User: The target is the SiaC family regulatory phosphoprotein domain-containing protein from Magnetospira sp.

Target sequence: MDHRSGEQDAMDPLRIAATKNTPEVTFDFAANRFALCGKSYPEDARSFYDPLLEKLHRHFEPSNSGDVVFDIDLTVFDSSTTRVLADLFEVLDVAGARGMTVALHWACGKGDEDLKEKGVTLAEEMTFANFTLRRKEDSAPQDGA

Starting antibody Fv, with heavy (H:) and light (L:) chains each numbered sequentially: VH: QVQLQESGPGLVAPSQSLSITCTVSGFSLSSNGVNWVRQPPGKGLEWLGMILNDGSTSYNSALKSRLSISKDNSKSQVFLKMNSLHTDDTARYYCARLGFIGMGYWGQGTTVTVSS VL: DIVLTQSPASLSASVGETVTITCRASGNIRRVLAWYQQKQGKSPQLLVYYAKYLADGVPSRFSGSGSGTQYSLKINSLQPDDFGSYYCQHFRKNTFTFGGGTKLEIK

Folding the sequences together gives this model.
């Protein structure tokens, strides 16, 4: 009776500060609240993101229920990040297919049609997770990628 | 500890219906889904279907017209029903917990022989 | 529905050899694929999930790889306990499919 079911304590929260090239990461596993915020053009996207994806896989394994909120607020990002985001969207859609209620929020400024289109395109095959555009109030301008 | 155990009829005549019960412990059916898988003698594994925590179901498209999966959360039981049996439905039938990463917990299986 | 094609269907090898089993999907399954081992008379056991991660208790001589439609399971330095049948399975979305299996026999 030593181990792990969907009723065990979640992993400790994960916080990574933003840099010029990588976003702030805020993963609150106990609350099922996750966020990426800032800019993303890392030198090696897989080295930055793969550990995060692995933690999400481990987090979702013990349970097929619960409410998940994932906020993505990336003002500029490169093509290597786009491939990682496609993988992340798939992880979230699988969680939905297993019975979790998954809300994926894509933040974009009003009038930023390029960023909006990128999010909609990434979510094209999403079936079980709930993709929602979130309009931002006027915010700090972004530098180009 | 997670356990699953299948209980079925053993021998069933062709054209009849098969009913198998999966009794689970160590996890809640209100929070977890369950798969059904079968294996004919000497052959490979075949996924039959699943039931999610909310009671929704999904089935192997080739068998969908003959399958029904239901559950009773309070009894910790999942039920498989298959109609219009053929001799080639002879197999070992397993239930397994649905996980995010795959099927990590399986019952020992129960053999069903379809023969006159 | 996605079809998984495993090859080879059977394989003979000696203790200490390295073998590779492949699984080809008829459409992109985005690494949402598991590998199972089944020994004679036993229930299947999960070996690999999400194409590359080892399940708890699985020796490091097992490794999984692949993306898109092409996946493989490699077993380095075969041990007597490794002989049996191996199955891939995708579980993307809400319908699942097993590959046809690979029987690994001692030479």
């Amino acid at each position: 009776m030593d181990h792990r079911s969907g009723e065990q304590d979640a992993m400790d929260p994960l916080r990574i500060a933003a840099t010029k090239n990588t976003p702030e990461v805020t993963f609150d596993f106990a609350a099922n609240r996750f966020a990426l915020c800032g800019k993303s053009y890392p030198e090696d996207a897989r080295s930055f993101y793969d550990p995060l994806l692995e933690k999400l896989h481990r987090h979702f394994e013990p349970s097929n229920s619960g409410d998940v909120v994932f906020d993505i607020d990336l003002t500029v990002f490169d093509s290597s990040t786009t491939r990682v985001l496609a993988d992340l969207f798939e992880v979230l859609d699988v969680a939905g297919a297993r019975g979790m209620t998954v809300a994926l929020h894509w933040a974009c400024g009003k009038g930023d049609e390029d960023l909006k289109e990128k999010g909609v395109t990434l979510a094209e095959e999403m079936t079980f997770a709930n993709f929602t555009l979130r309009r931002k109030e006027d915010s700090a301008p972004q530098d180009g990628a | 500890q997670v356990q699953l155990q299948e209980s079925g009829p053993g021998l069933v005549a062709p054209s009849q219906s098969l009913s198998i019960t999966c009794t689970v412990s160590g996890f809640s059916l209100s929070s977890n889904g369950v798969n059904w898988v079968r294996q004919p003698p000497g052959k490979g594994l075949e996924w039959l279907g699943m039931i999610l925590n909310d009671g929704s179901t999904s089935y192997n498209s080739a068998l969908k017209s003959r399958l029904s999966i239901s559950k009773d959360n309070s009894k910790s039981q999942v039920f498989l029903k298959m109609n219009s049996l053929h001799t080639d439905d002879t197999a070992r039938y397993y239930c397994a917990r649905l996980g995010f990463i795959g099927m990590g917990y399986w019952g020992q299986g129960t053999t069903v022989t379809v023969s006159s | 529905d996605i079809v998984l094609t495993q090859s080879p269907a059977s394989l003979s090898a000696s203790v200490g050899e390295t073998v590779t089993i492949t699984c080809r999907a008829s459409g992109n399954i985005r690494r949402v694929l598991a590998w199972y081992q089944q020994k004679q008379g036993k229930s299947p056991q999960l070996l690999v999930y999400y194409a590359k991660y080892l399940a708890d208790g699985v020796p490091s001589r097992f490794s999984g790889s692949g993306s898109g439609t092409q996946y493989s399971l490699k077993i380095n330095s075969l041990q007597p306990d490794d002989f049996g049948s191996y199955y891939c399975q995708h579980f993307r979305k809400n319908t699942f499919t097993f590959g046809g299996g690979t029987k690994l026999e001692i030479k």

Reply: All structures and binding effects here are computed rather than measured, so they may be mistaken.

User: L:Y53 rests against the target's E54. Would swapping the parent sequence for the L:Y53→H mutant improve predicted binding?

Reply: No, it is a large setback, and no reliable pose emerges. Histidine's smaller, more polar ring may be a poor substitute for tyrosine's broad packing surface.

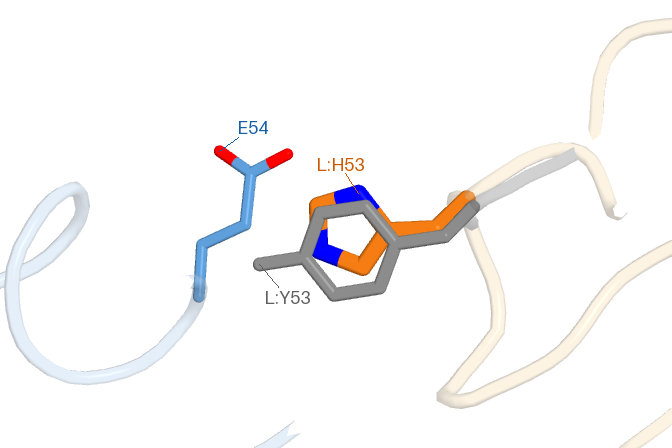
L:Y53→H overlaid on the parent's pose near E54, with the old side chain gray, the new one orange and target residues blue. The close-ups each come from a single predicted structure, whose polar contacts are dashed; the text follows the consensus of the predictions, so the two can differ.

User: Where does L:Y53→D, replacing that same ring against E54, stand relative to the parent in predicted binding?

Reply: Far behind, with an uncertain placement on the target. Aspartate removes the ring and brings a negative charge toward E54, which probably repels it.

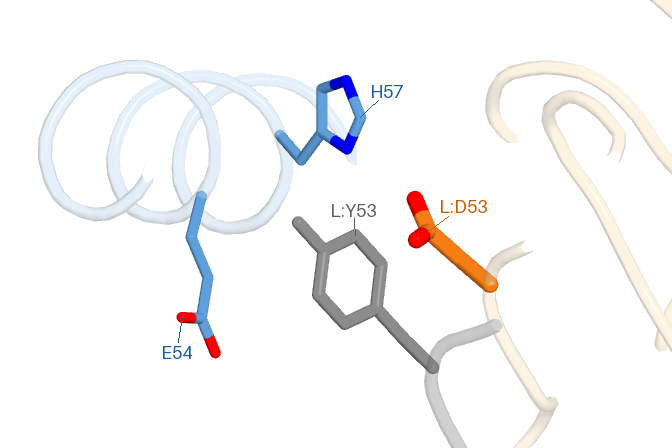
L:Y53→D with target residues E54 and H57.

User: H:L52 packs against the target's R98. How would H:L52→F change the modelled engagement?

Reply: It weakens it sharply, leaving no dependable binding arrangement. The rigid phenyl ring may not fit the space leucine occupies beside R98.

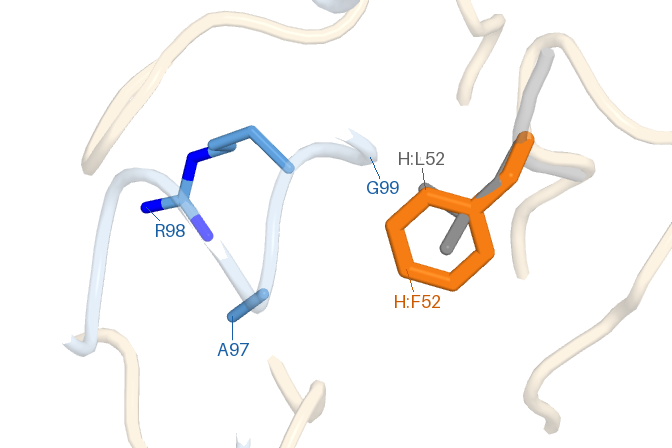
H:L52→F overlaid on the parent's pose near A97, R98 and G99.

User: L:R30 touches A86 and E90 and forms a salt bridge with D87. Does L:R30→W reduce predicted affinity?

Reply: Yes, greatly, and the complex cannot be placed with confidence. Trading a flexible, positive side chain for a bulky neutral ring probably suits this acidic patch poorly.

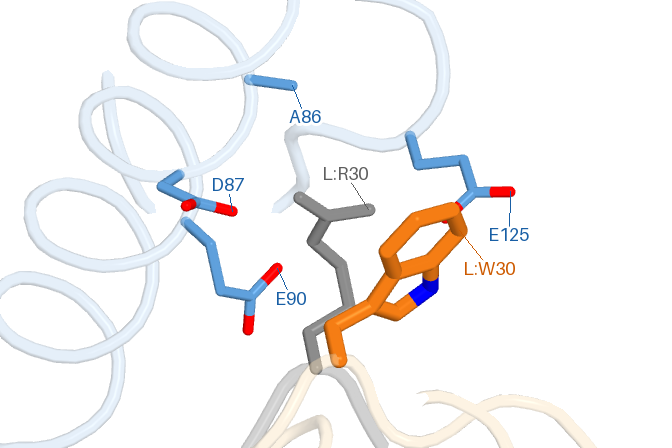
L:R30→W overlaid on the parent's pose near A86, D87, E90 and E125.

User: H:N53 hydrogen-bonds to the backbone of N64. Would H:N53→H improve predicted binding?

Reply: Yes, it is an improvement, and this mutant becomes the parent sequence. Histidine lies against N64, S65 and G99 and hydrogen-bonds to the G99 backbone. Its ring seems to bridge two target loops while keeping the ability to make polar contacts.

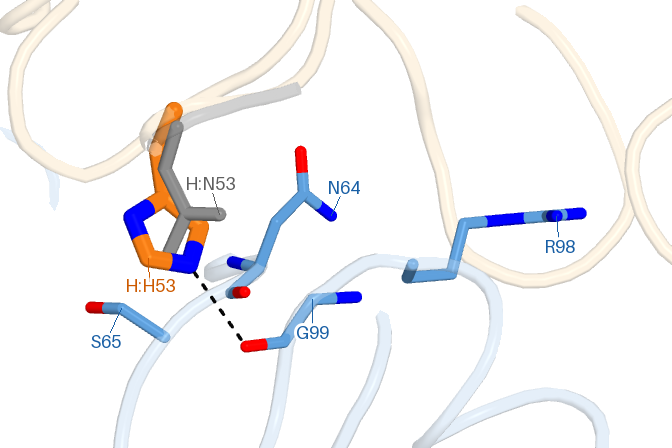
H:N53→H with target residues N64, S65, R98 and G99.

User: H:N32 only grazes P62, S63 and N64. Where does H:N32→Y stand against the new parent in the predictions?

Reply: Far behind. Tyrosine packs against E61 and P62, but the antibody shifts. The backbone hydrogen bonds from H:S31 and H:G33 to N64 disappear, as does H:L52's contact with R98. In this sequence, accommodating the ring apparently costs more than it brings.

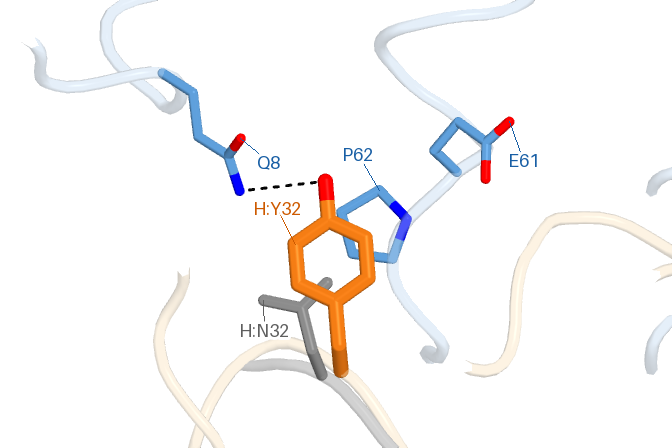
H:N32→Y near E61 and P62, with the parent overlaid on the mutant's pose.

User: L:Y50 sits against H57 and V91. How would L:Y50→N change the computed engagement?

Reply: It weakens it. Asparagine still touches H57 and adds a hydrogen bond to it, but no longer reaches V91, and L:R92 loses its salt bridge with E125. The new polar bond probably cannot replace the ring's hydrophobic coverage.

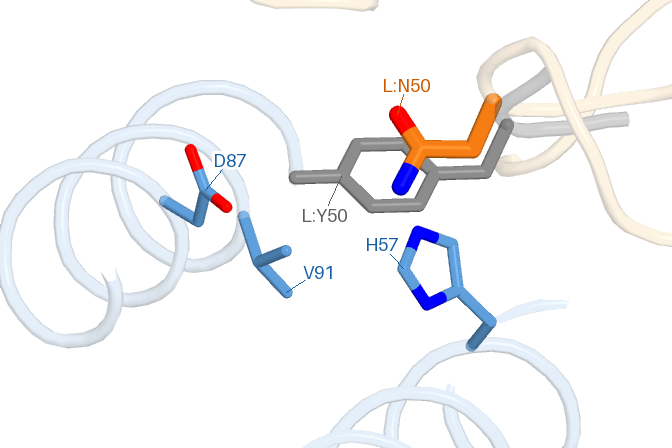
L:Y50→N with target residues H57, D87 and V91.

User: The backbone of H:G33 hydrogen-bonds to N64. Does H:G33→R reduce predicted affinity?

Reply: Yes, severely, with no trustworthy pose. Where the backbone approaches the target this closely, there is probably little room for a long, charged side chain.

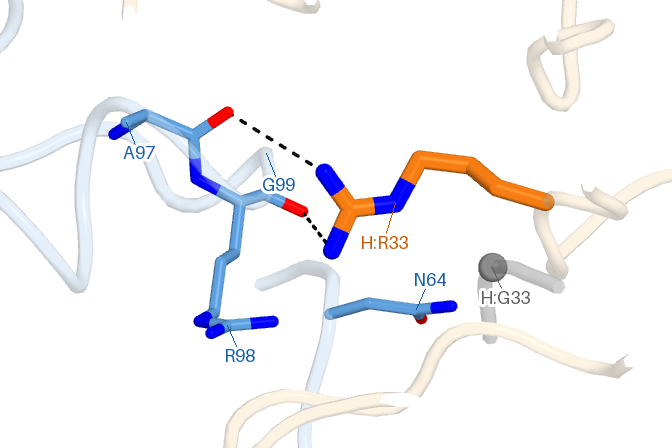
H:G33→R with target residues N64, A97, R98 and G99.

User: In the current parent, L:R30 just brushes A86. Would switching to L:R30→Y improve predicted binding?

Reply: No, it is a setback. Tyrosine packs against R83 and hydrogen-bonds to it, and the antibody moves. New contacts appear, including a salt bridge from L:R31 to E54, but the H:S31 and H:G33 bonds to N64 and H:L52's packing against R98 are lost. Both aromatic replacements fare poorly, suggesting that arginine's charge or flexibility matters even when it makes little direct contact.

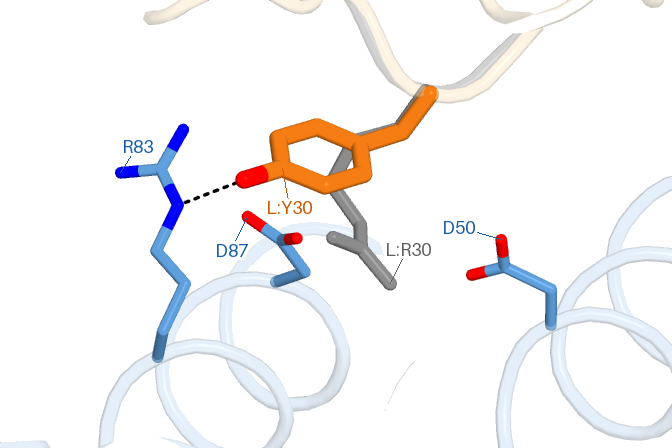
L:R30→Y near D50, R83 and D87, with the parent overlaid on the mutant's pose.

User: H:I101 leans on H57. Where does H:I101→L stand in predicted binding?

Reply: About level with the parent, which is kept. Leucine also leans on H57, although L:F96 loses contact with R98. Either of these similarly sized hydrophobic side chains seems to serve here.

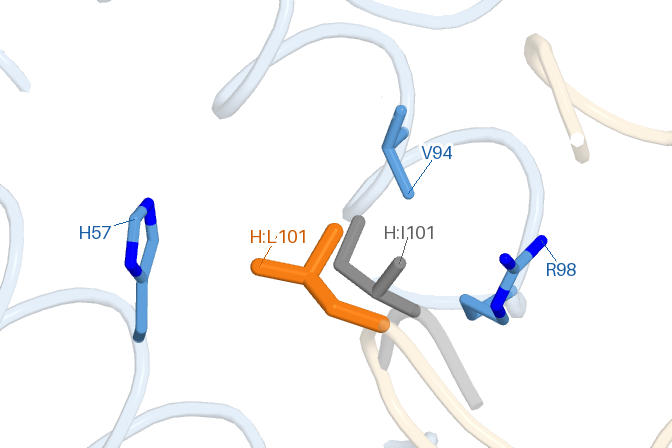
H:I101→L with target residues H57, V94 and R98.

User: L:V32 contacts E90. How would L:V32→Y change the modelled engagement?

Reply: It weakens it. Tyrosine reaches both E90 and V94, but L:Y50 loses V91, and the backbone bonds from H:S31 and H:G33 to N64 break. The extra bulk may disturb the fit across both chains.

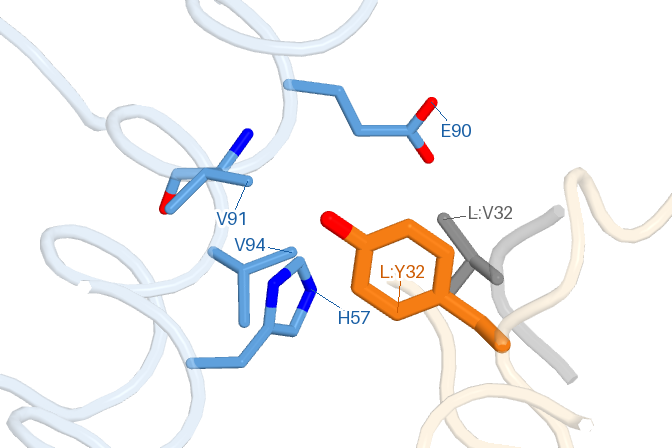
L:V32→Y with target residues H57, E90, V91 and V94.

User: H:M50 makes no consistent contact with the target. Does H:M50→I reduce predicted affinity?

Reply: Yes, it reduces it, though isoleucine makes no consistent contact either. H:N32 gains a hydrogen bond to N64 and L:R30 a salt bridge with E90, while the H:S31 and H:G33 bonds to N64 and H:L52's contact with R98 vanish. Direct contacts do not explain this; methionine may support the surrounding antibody loops.

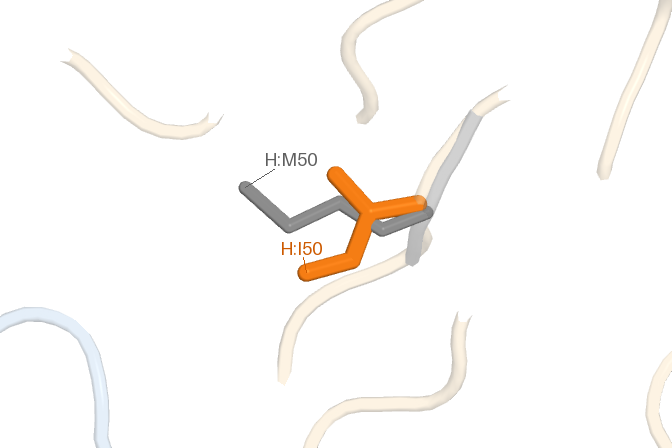
H:M50→I, with the parent overlaid on the mutant's pose and no target residue close enough to draw.

User: L:K93 hydrogen-bonds to the E125 backbone and packs against F128. Would L:K93→A improve predicted binding?

Reply: No, it is a lateral change, so lysine stays. Alanine gives up those contacts but bonds to R98 through its backbone, while L:Y53 loses touch with E54. The lysine side chain appears dispensable, or the new bond compensates for it.

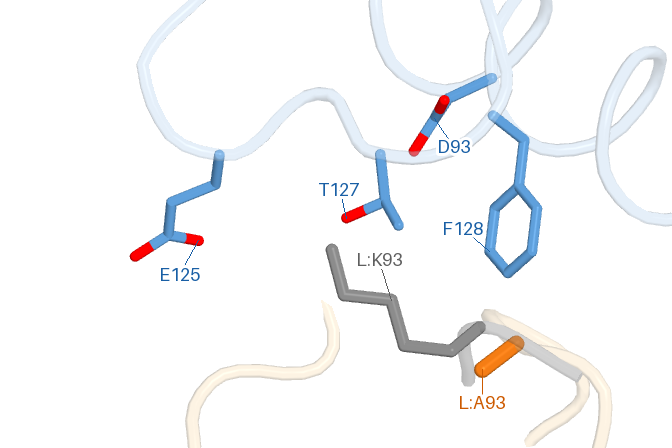
L:K93→A with target residues D93, E125, T127 and F128.

User: L:Y53 now packs against E54 and H57 and hydrogen-bonds to the D50 backbone. Where does L:Y53→F stand in the predictions?

Reply: Ahead, and it joins H:N53→H in the parent sequence. Phenylalanine lies along D50, L53 and E54 on the target helix. L:Y50 gains contact with L53 and a hydrogen bond to D87 but loses V91. An unfavorable approach of L:K52 to R46 disappears, as does the salt bridge from L:R92 to E125. Considering histidine and aspartate too, this site seems to favor a large nonpolar ring, with no need for the hydroxyl.

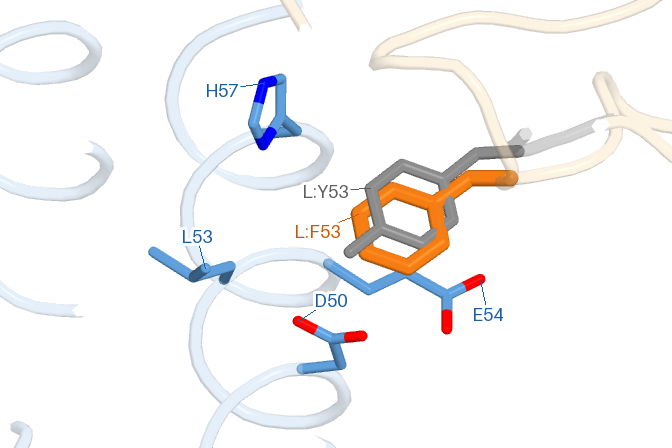
L:Y53→F with target residues D50, L53, E54 and H57.

User: In this parent, L:K93 hydrogen-bonds to T127 and touches F128. How would L:K93→I change the computed engagement?

Reply: It weakens it. Isoleucine packs against A97 and F128, but H:L52 loses R98, and H:H53 loses S65 and its bond to G99. Since alanine was tolerated in the previous parent, the branched bulk is a likelier cause than the missing charge.

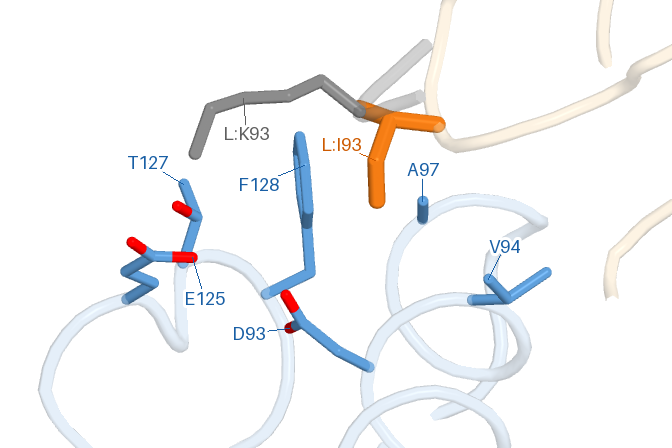
L:K93→I with target residues D93, A97, E125, T127 and F128.

User: H:N32 still only skims P62, S63 and N64. With L:F53 in place, does H:N32→Y reduce predicted affinity?

Reply: No, it raises it, and the mutation is carried forward. Tyrosine again packs against E61 and P62, and backbone bonds to N64 are again lost. This time, however, H:S31 pairs backbone to backbone with S63, H:F100 does the same with E61, and H:H53 touches S63. The only sequence difference from the earlier attempt is L:Y53→F, which may seat the antibody so that these replacement bonds can form.

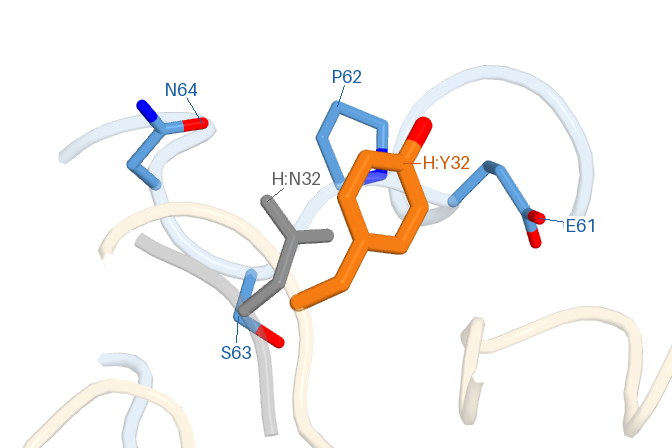
H:N32→Y with target residues E61, P62, S63 and N64.

User: H:S30 has only a glancing contact with N64. Would H:S30→T improve predicted binding?

Reply: No, it makes little difference, and serine stays. Threonine is just as marginal to N64, so its extra methyl group probably has little to pack against.

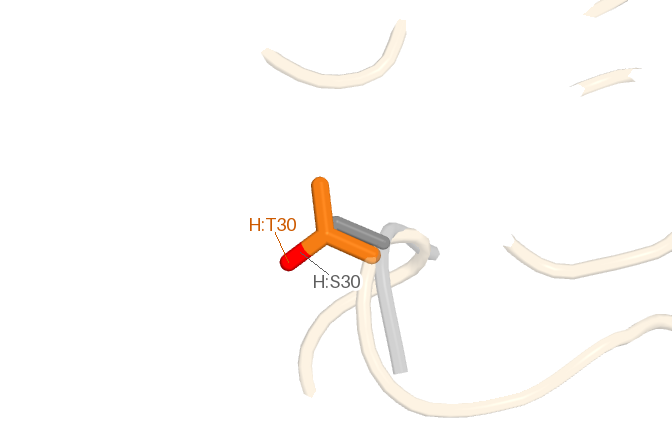
H:S30→T, with no target residue close enough to draw.

User: Which design comes out best overall?

Reply: The one carrying H:N53→H + L:Y53→F + H:N32→Y. It is predicted to bind far better than the starting antibody, with a confidently modelled interface.

Its sequence is: VH: QVQLQESGPGLVAPSQSLSITCTVSGFSLSSYGVNWVRQPPGKGLEWLGMILHDGSTSYNSALKSRLSISKDNSKSQVFLKMNSLHTDDTARYYCARLGFIGMGYWGQGTTVTVSS VL: DIVLTQSPASLSASVGETVTITCRASGNIRRVLAWYQQKQGKSPQLLVYYAKFLADGVPSRFSGSGSGTQYSLKINSLQPDDFGSYYCQHFRKNTFTFGGGTKLEIK

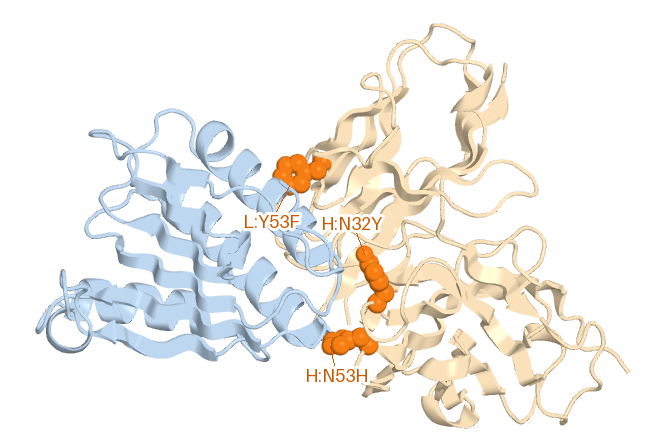
The final complex, with the target pale blue, the antibody pale orange and side chains that differ from the start as orange spheres.

User: What does this target want from a binder?

Reply: The predictions favor aromatic packing against its helices. H:F100 covers H57, F60, V91, V94 and A95, L:Y50 spans L53, H57 and V91, and L:F53 lies along D50, L53 and E54. Target R98 is held by H:L52, H:L98, L:F91 and the H:G99 backbone. Salt bridges join H:R97 to E61, L:R31 and L:K52 to D50, and L:D56 to R58. Of these antibody positions, only H:L52, L:Y50 and L:F53 were probed by mutation.

At the target loops, the predictions favor histidine at H:53, tyrosine at H:32 when paired with L:F53, and backbone hydrogen bonds to E61 and S63. H:101 accepts isoleucine or leucine, H:30 serine or threonine, and L:93 lysine or alanine.

They disfavor added bulk at H:G33, H:L52 and L:V32, aromatics at L:R30, isoleucine at H:M50 or L:K93, and smaller polar residues at L:50 and L:53. A new local contact often comes with losses around N64 and R98, so each mutation is best judged by the whole interface in its current sequence.